The binder covers a helical surface on a CDI immunity protein domain-containing protein from Acinetobacter, a patch that mixes charged side chains with hydrophobic ones. The binder is a nanobody, numbered sequentially along its chain. Every structure and binding effect described here is a computational prediction, and none has been measured.

The target sequence is: MMQYMIEWLRNNRNDILQKYPEADPELSFFMDYFVTCTGGYTFIDILKNAIRSEGYSLQETSTYLLMNSVVDEGHVVDSAEFYFYDELDGKVPFEVFASVLELIALAYAEYNPEDNGQIIDLIPRLKRVFGI

The starting nanobody is: QVQLVESGGGLVQAGGSLRLSCAASGFTSDDVNAHWYRQAPGKEREWVAAINLGDGTTHYADSVKGRFTISRDNAKNTVYLQMNSLKPEDTAVYYCNVHDFPDEPDFDDYWGQGTQVTVSA

At the outset, the binder's CDR1 faces the target's D121, R125 and R128, while CDR3 reaches from Q118 and D121 across to K48, I51 and R52. W47 in the binder's framework and H59 in CDR2 rest against the target's I120. Each candidate is compared with the working design, the best one found up to that point.

Do D to Q at position 31 in CDR1 and F to Y at position 107 in CDR3 make this a better binder? No, it is predicted to be far worse. The binder's D31 forms salt bridges with the target's R125 and R128, and its F107 lies against K48 and Q118. The mutations remove a charge and add a hydroxyl, but the candidate cannot be placed reliably on the target, so neither can be singled out.

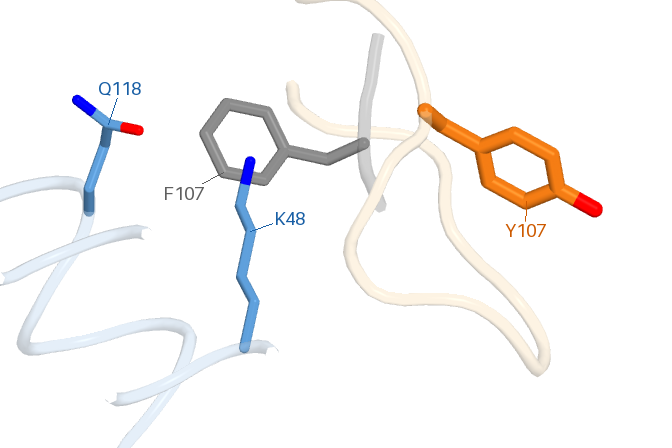
F to Y at position 107 is shown near K48 and Q118, with the old side chain gray, the new one orange and target residues blue. Each close-up shows one of several predicted models, with close polar atoms joined by dashes; the text follows the consensus of the predictions, so the two can differ.

Are G to A at position 54 in CDR2 and H to Y at position 99 in CDR3 an improvement or a regression? A predicted regression. Position 54 has no consistent target contact either way. The binder's H99 touches the target's Q118 and hydrogen bonds to D121, whereas tyrosine only leans on D121. The salt bridge from the binder's D106 to R52 also disappears. The larger ring may unsettle CDR3, though the alanine could contribute.

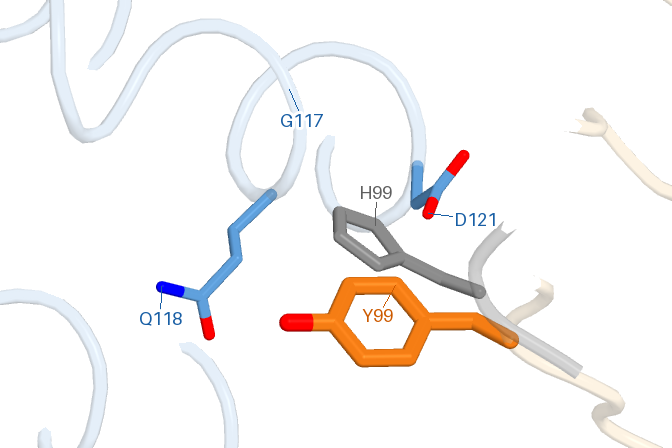
H to Y at position 99 is shown with the target's G117, Q118 and D121.

Is there any binding benefit from H to N at position 35 in CDR1 with E to D at position 104 in CDR3? None, as the pair is a large predicted liability. The binder's H35 fits against the target's G117 and I120 and hydrogen bonds to D121, while its E104 pairs with R125. No dependable pose emerges for the candidate. Both replacements are smaller, and either might fall short of its partner.

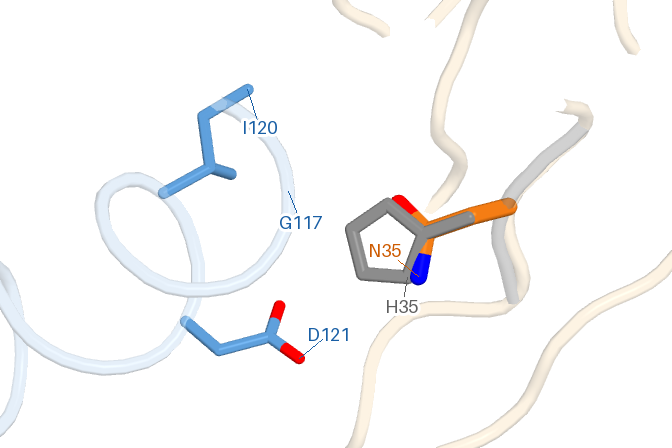
H to N at position 35 is laid onto the working design's pose beside the target's G117, I120 and D121.

Does H to A at position 35, alone, render the binder less effective? Yes, far less effective in the prediction. Alanine has neither a ring to cover the target's G117 and I120 nor a donor for D121, and again no trustworthy pose results. Since this is the only mutation, it suggests that the binder's H35 anchors the interface.

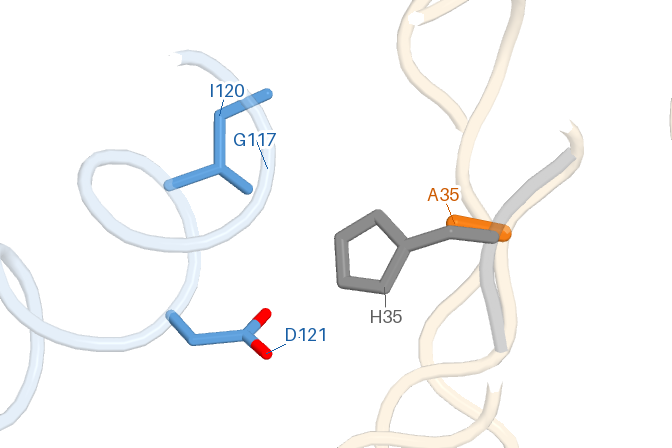
H to A at position 35 is laid onto the working design's pose beside the target's G117, I120 and D121.

Do E to T at position 104 and F to L at position 107 make a better binder? No, a worse one is predicted. Threonine gives up the salt bridge and only grazes the target's R125. Leucine keeps contact with K48 but trades Q118 for L122. The binder's D31 also loses a backbone hydrogen bond with R125. The missing charge is a plausible cause, although the smaller side chain at 107 may share the blame.

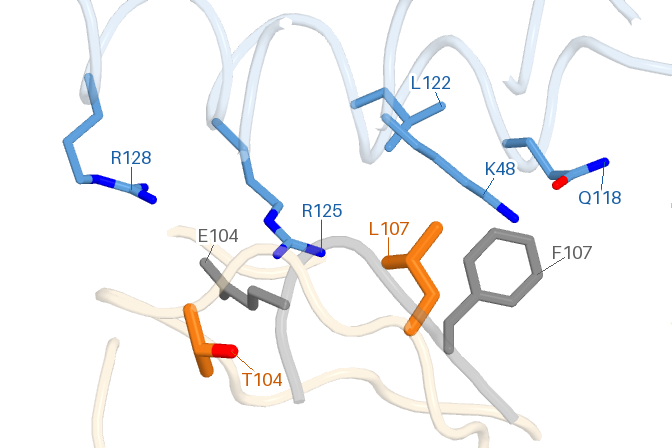
E to T at position 104 and F to L at position 107 are shown with the target's K48, Q118, L122, R125 and R128.

Is H to T at position 99 an improvement or a regression? Neither, as its predicted binding is on par. The short threonine hardly reaches the target's D121 and leaves Q118, and the binder's framework residue Y37 loses its hydrogen bond to the G117 backbone. These losses would not lead one to expect a tie, so the histidine apparently contributes little. The working design keeps H99.

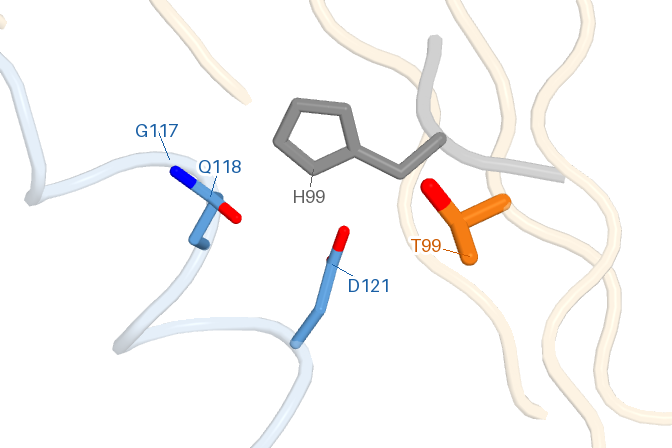
H to T at position 99 is shown with the target's G117, Q118 and D121.

Does any binding benefit come from V to L at position 32 in CDR1 with E to L at position 104? No, together they are a predicted liability. The binder's V32 only brushes the target's R125, and leucine there has no lasting contact. L104 still lies along R125 but cannot form a salt bridge. Hydrophobic contact may be a poor substitute for charge here, though the mutation at 32 clouds the comparison.

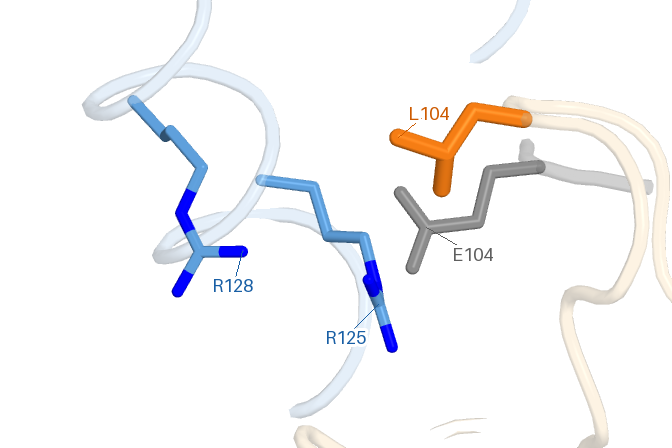
E to L at position 104 is shown with the target's R125 and R128.

Does H to R at position 99 render the binder less effective? No, it is predicted to be more effective. Arginine keeps the contacts with the target's Q118 and D121, forms a salt bridge with D121 and hydrogen bonds to the G117 backbone. A long, positive side chain seems well matched to this exposed acid. The gain comes even though the binder's Y37 lets go of G117 and its D31 loses the salt bridge to R128. R99 enters the working design.

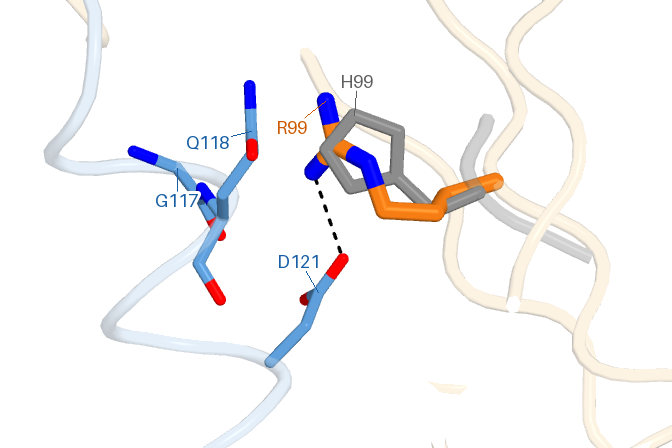
H to R at position 99 is shown with the target's G117, Q118 and D121.

Do F to H at position 101 and F to P at position 107, both in CDR3, make a better binder? No, the prediction is far worse. The binder's F101 covers the target's D121, L122 and R125, but histidine only skims R125. Proline leaves Q118 and scarcely meets K48. The binder shifts on the target, and its R99 loses the bond to G117. The two phenyl rings probably help seat the loop, though their separate roles are unresolved.

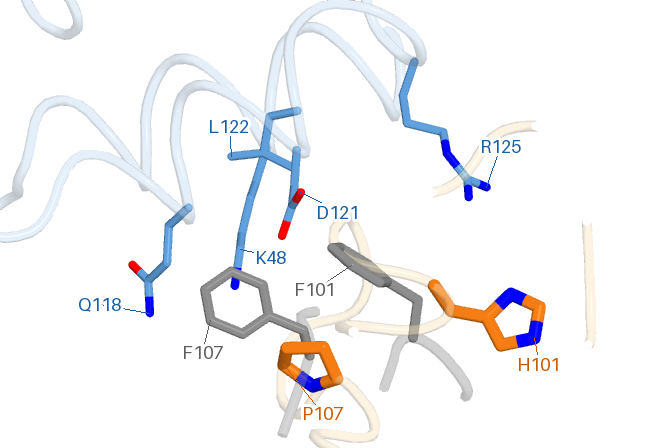
F to H at position 101 and F to P at position 107 are shown with the target's K48, Q118, D121, L122 and R125.

Are E to Y at position 104 and P to S at position 105 in CDR3 an improvement or a regression? They are computed to be a regression. Tyrosine lies against the target's R128 and hydrogen bonds to it, but gives up the salt bridges that glutamate makes with R125 and R128 in the working design. Serine gains a backbone hydrogen bond with R52 while losing proline's contacts with K48 and I51. The new bonds seem not to repay the lost charge and packing.

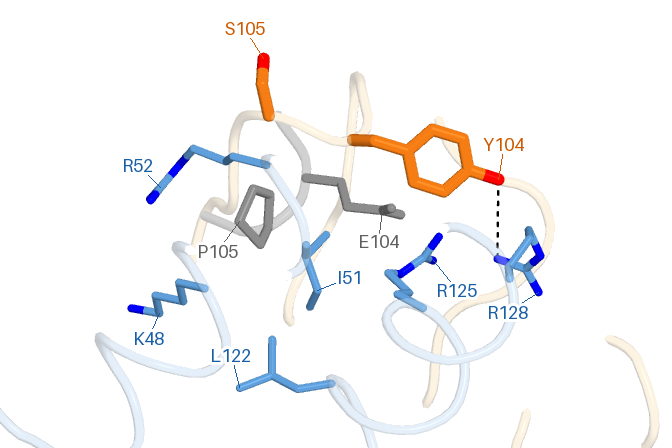
E to Y at position 104 and P to S at position 105 are shown with the target's K48, I51, R52, R125 and R128.

Is there any binding benefit from D to L at position 31 with H to Q at position 35? None, and the predicted harm is large. The binder's D31 pairs with the target's R125, and its H35 touches G117 and hydrogen bonds to D121. The candidate finds no convincing pose. The earlier results at 35 make glutamine a suspect, but this pair cannot reveal what leucine does by itself.

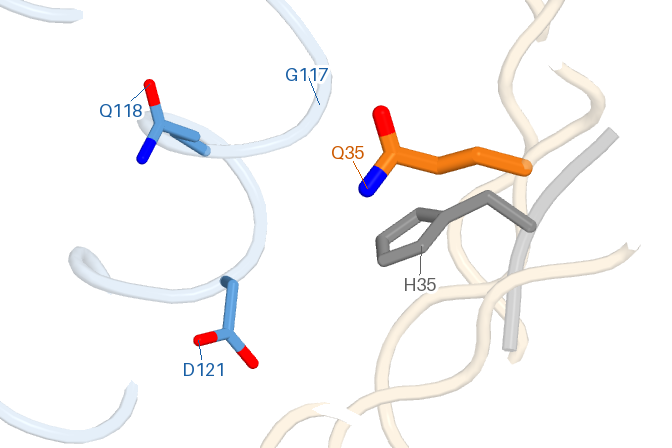
H to Q at position 35 is shown with the target's G117, Q118 and D121.

Does R to E at position 99 render the binder less effective? Yes, it is expected to be far less effective, and it has no reliable pose. The salt bridge to the target's D121 gives way to a like charge, which probably repels it. The series at this position is consistent with that reading, since positive arginine helps, neutral threonine is tolerated and negative glutamate is very costly.

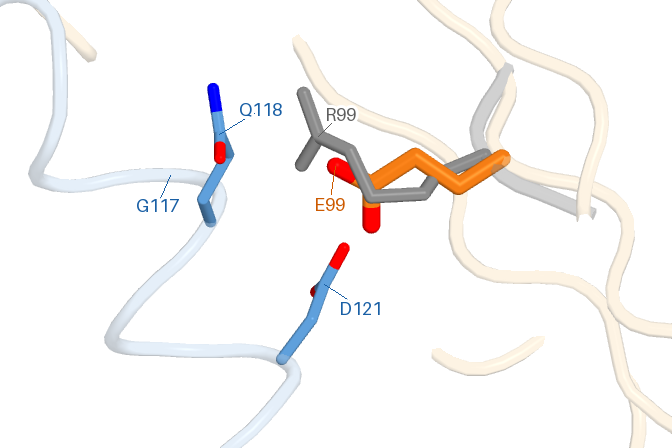
R to E at position 99 is laid onto the working design's pose beside the target's G117, Q118 and D121.

Does D to E at position 109 in CDR3 make a better binder? No, predicted binding is essentially no different. Neither acid holds a steady contact with the target. Elsewhere, the binder's D31 moves its salt bridge from R125 to R128 and its R99 loses the bond to G117, with no clear net effect. The working design keeps D109.

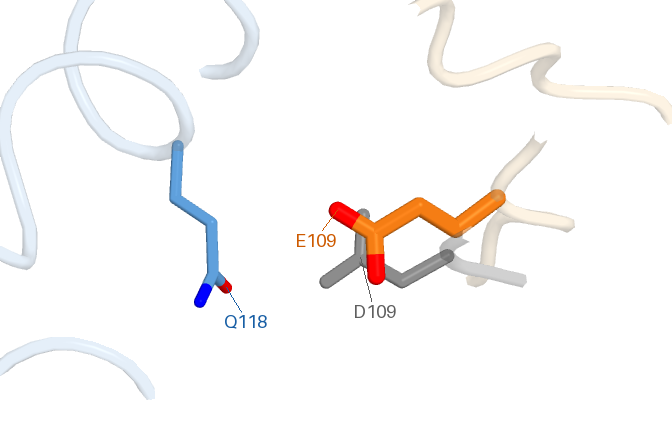
D to E at position 109 is shown with the target's Q118.

Are D to L at position 31 and F to W at position 107 an improvement or a regression? A predicted improvement. Leucine gives up a salt bridge but nestles against the target's P124, R125 and R128, with a backbone hydrogen bond to R125. The binder's neighboring D30 now pairs with R128, so CDR1 still supplies an acid. Tryptophan keeps K48 and Q118 and also reaches L122.

Broader packing at either site could explain the gain, and both mutations enter the working design. Because L31 is accommodated here, H to Q at position 35 looks the likelier cause of the earlier setback.

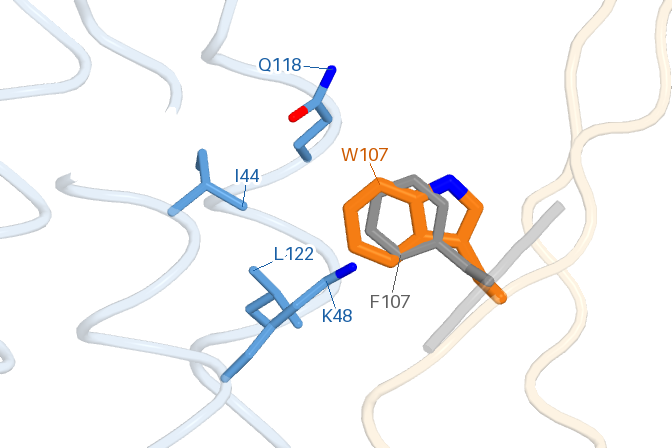
F to W at position 107 is shown with the target's I44, K48, Q118 and L122.

Does any binding benefit come from S to G at position 29 in CDR1 with E to S at position 104? No, they are a predicted liability. The binder's S29 has only a glancing contact with the target's R125, and glycine has no steady one. S104 barely reaches I51 and R125 and cannot form salt bridges with R125 or R128. The lost acid is the more obvious explanation, though glycine may also loosen CDR1.

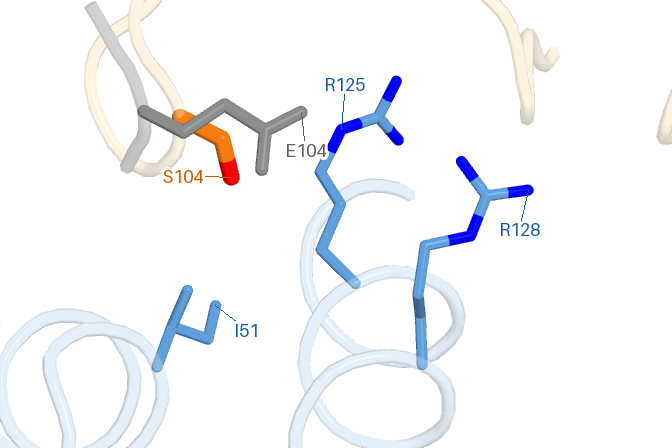
E to S at position 104 is shown with the target's I51, R125 and R128.

Does P to T at position 105 render the binder less effective? Yes, far less effective by prediction. Threonine touches the same target residues as proline, K48, I51 and R52, so the local contacts do not explain the drop. The binder's L31 and E104, however, both lose their packing against R125. Proline's rigid ring may hold CDR3 in a shape that supports the wider interface.

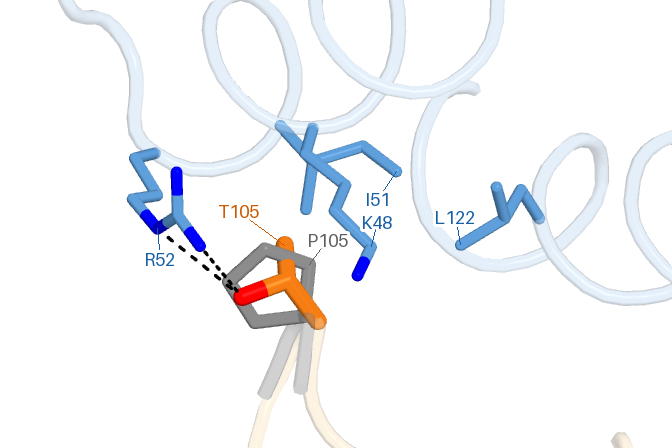
P to T at position 105 is shown with the target's K48, I51, R52 and L122.

The best design overall carries D to L at position 31, H to R at position 99 and F to W at position 107. It is predicted to bind far better than the starting nanobody, with moderate confidence in the modelled interface.

Its sequence is: QVQLVESGGGLVQAGGSLRLSCAASGFTSDLVNAHWYRQAPGKEREWVAAINLGDGTTHYADSVKGRFTISRDNAKNTVYLQMNSLKPEDTAVYYCNVRDFPDEPDWDDYWGQGTQVTVSA

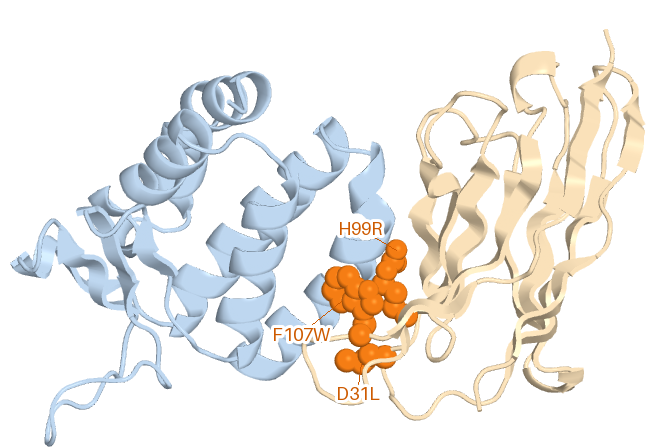
The whole final complex is shown with the target pale blue, the binder pale orange and the side chains that differ from the start as orange spheres.

The predictions favor a binder that surrounds the target's D121 with hydrogen bond donors and positive charge, through N33, H35 and R99. The clearest things to avoid there are an acid at 99 and the replacement of H35. Toward the target's R125 and R128, they favor acids at binder positions 30 and 104, with leucine at 31 for packing. Every candidate that replaces E104 fares worse, although each carries a second mutation.

They also favor large aromatic side chains, F101 and W107, around the target's L122, and a rigid P105 against K48, I51 and R52, beside the salt bridges made by the binder's D106. The binder's W47 and H59 cover the target's I120 but are never varied. Smaller or more polar replacements at 101, 105 and 107 appear only in candidates with weaker predicted binding, and are best avoided.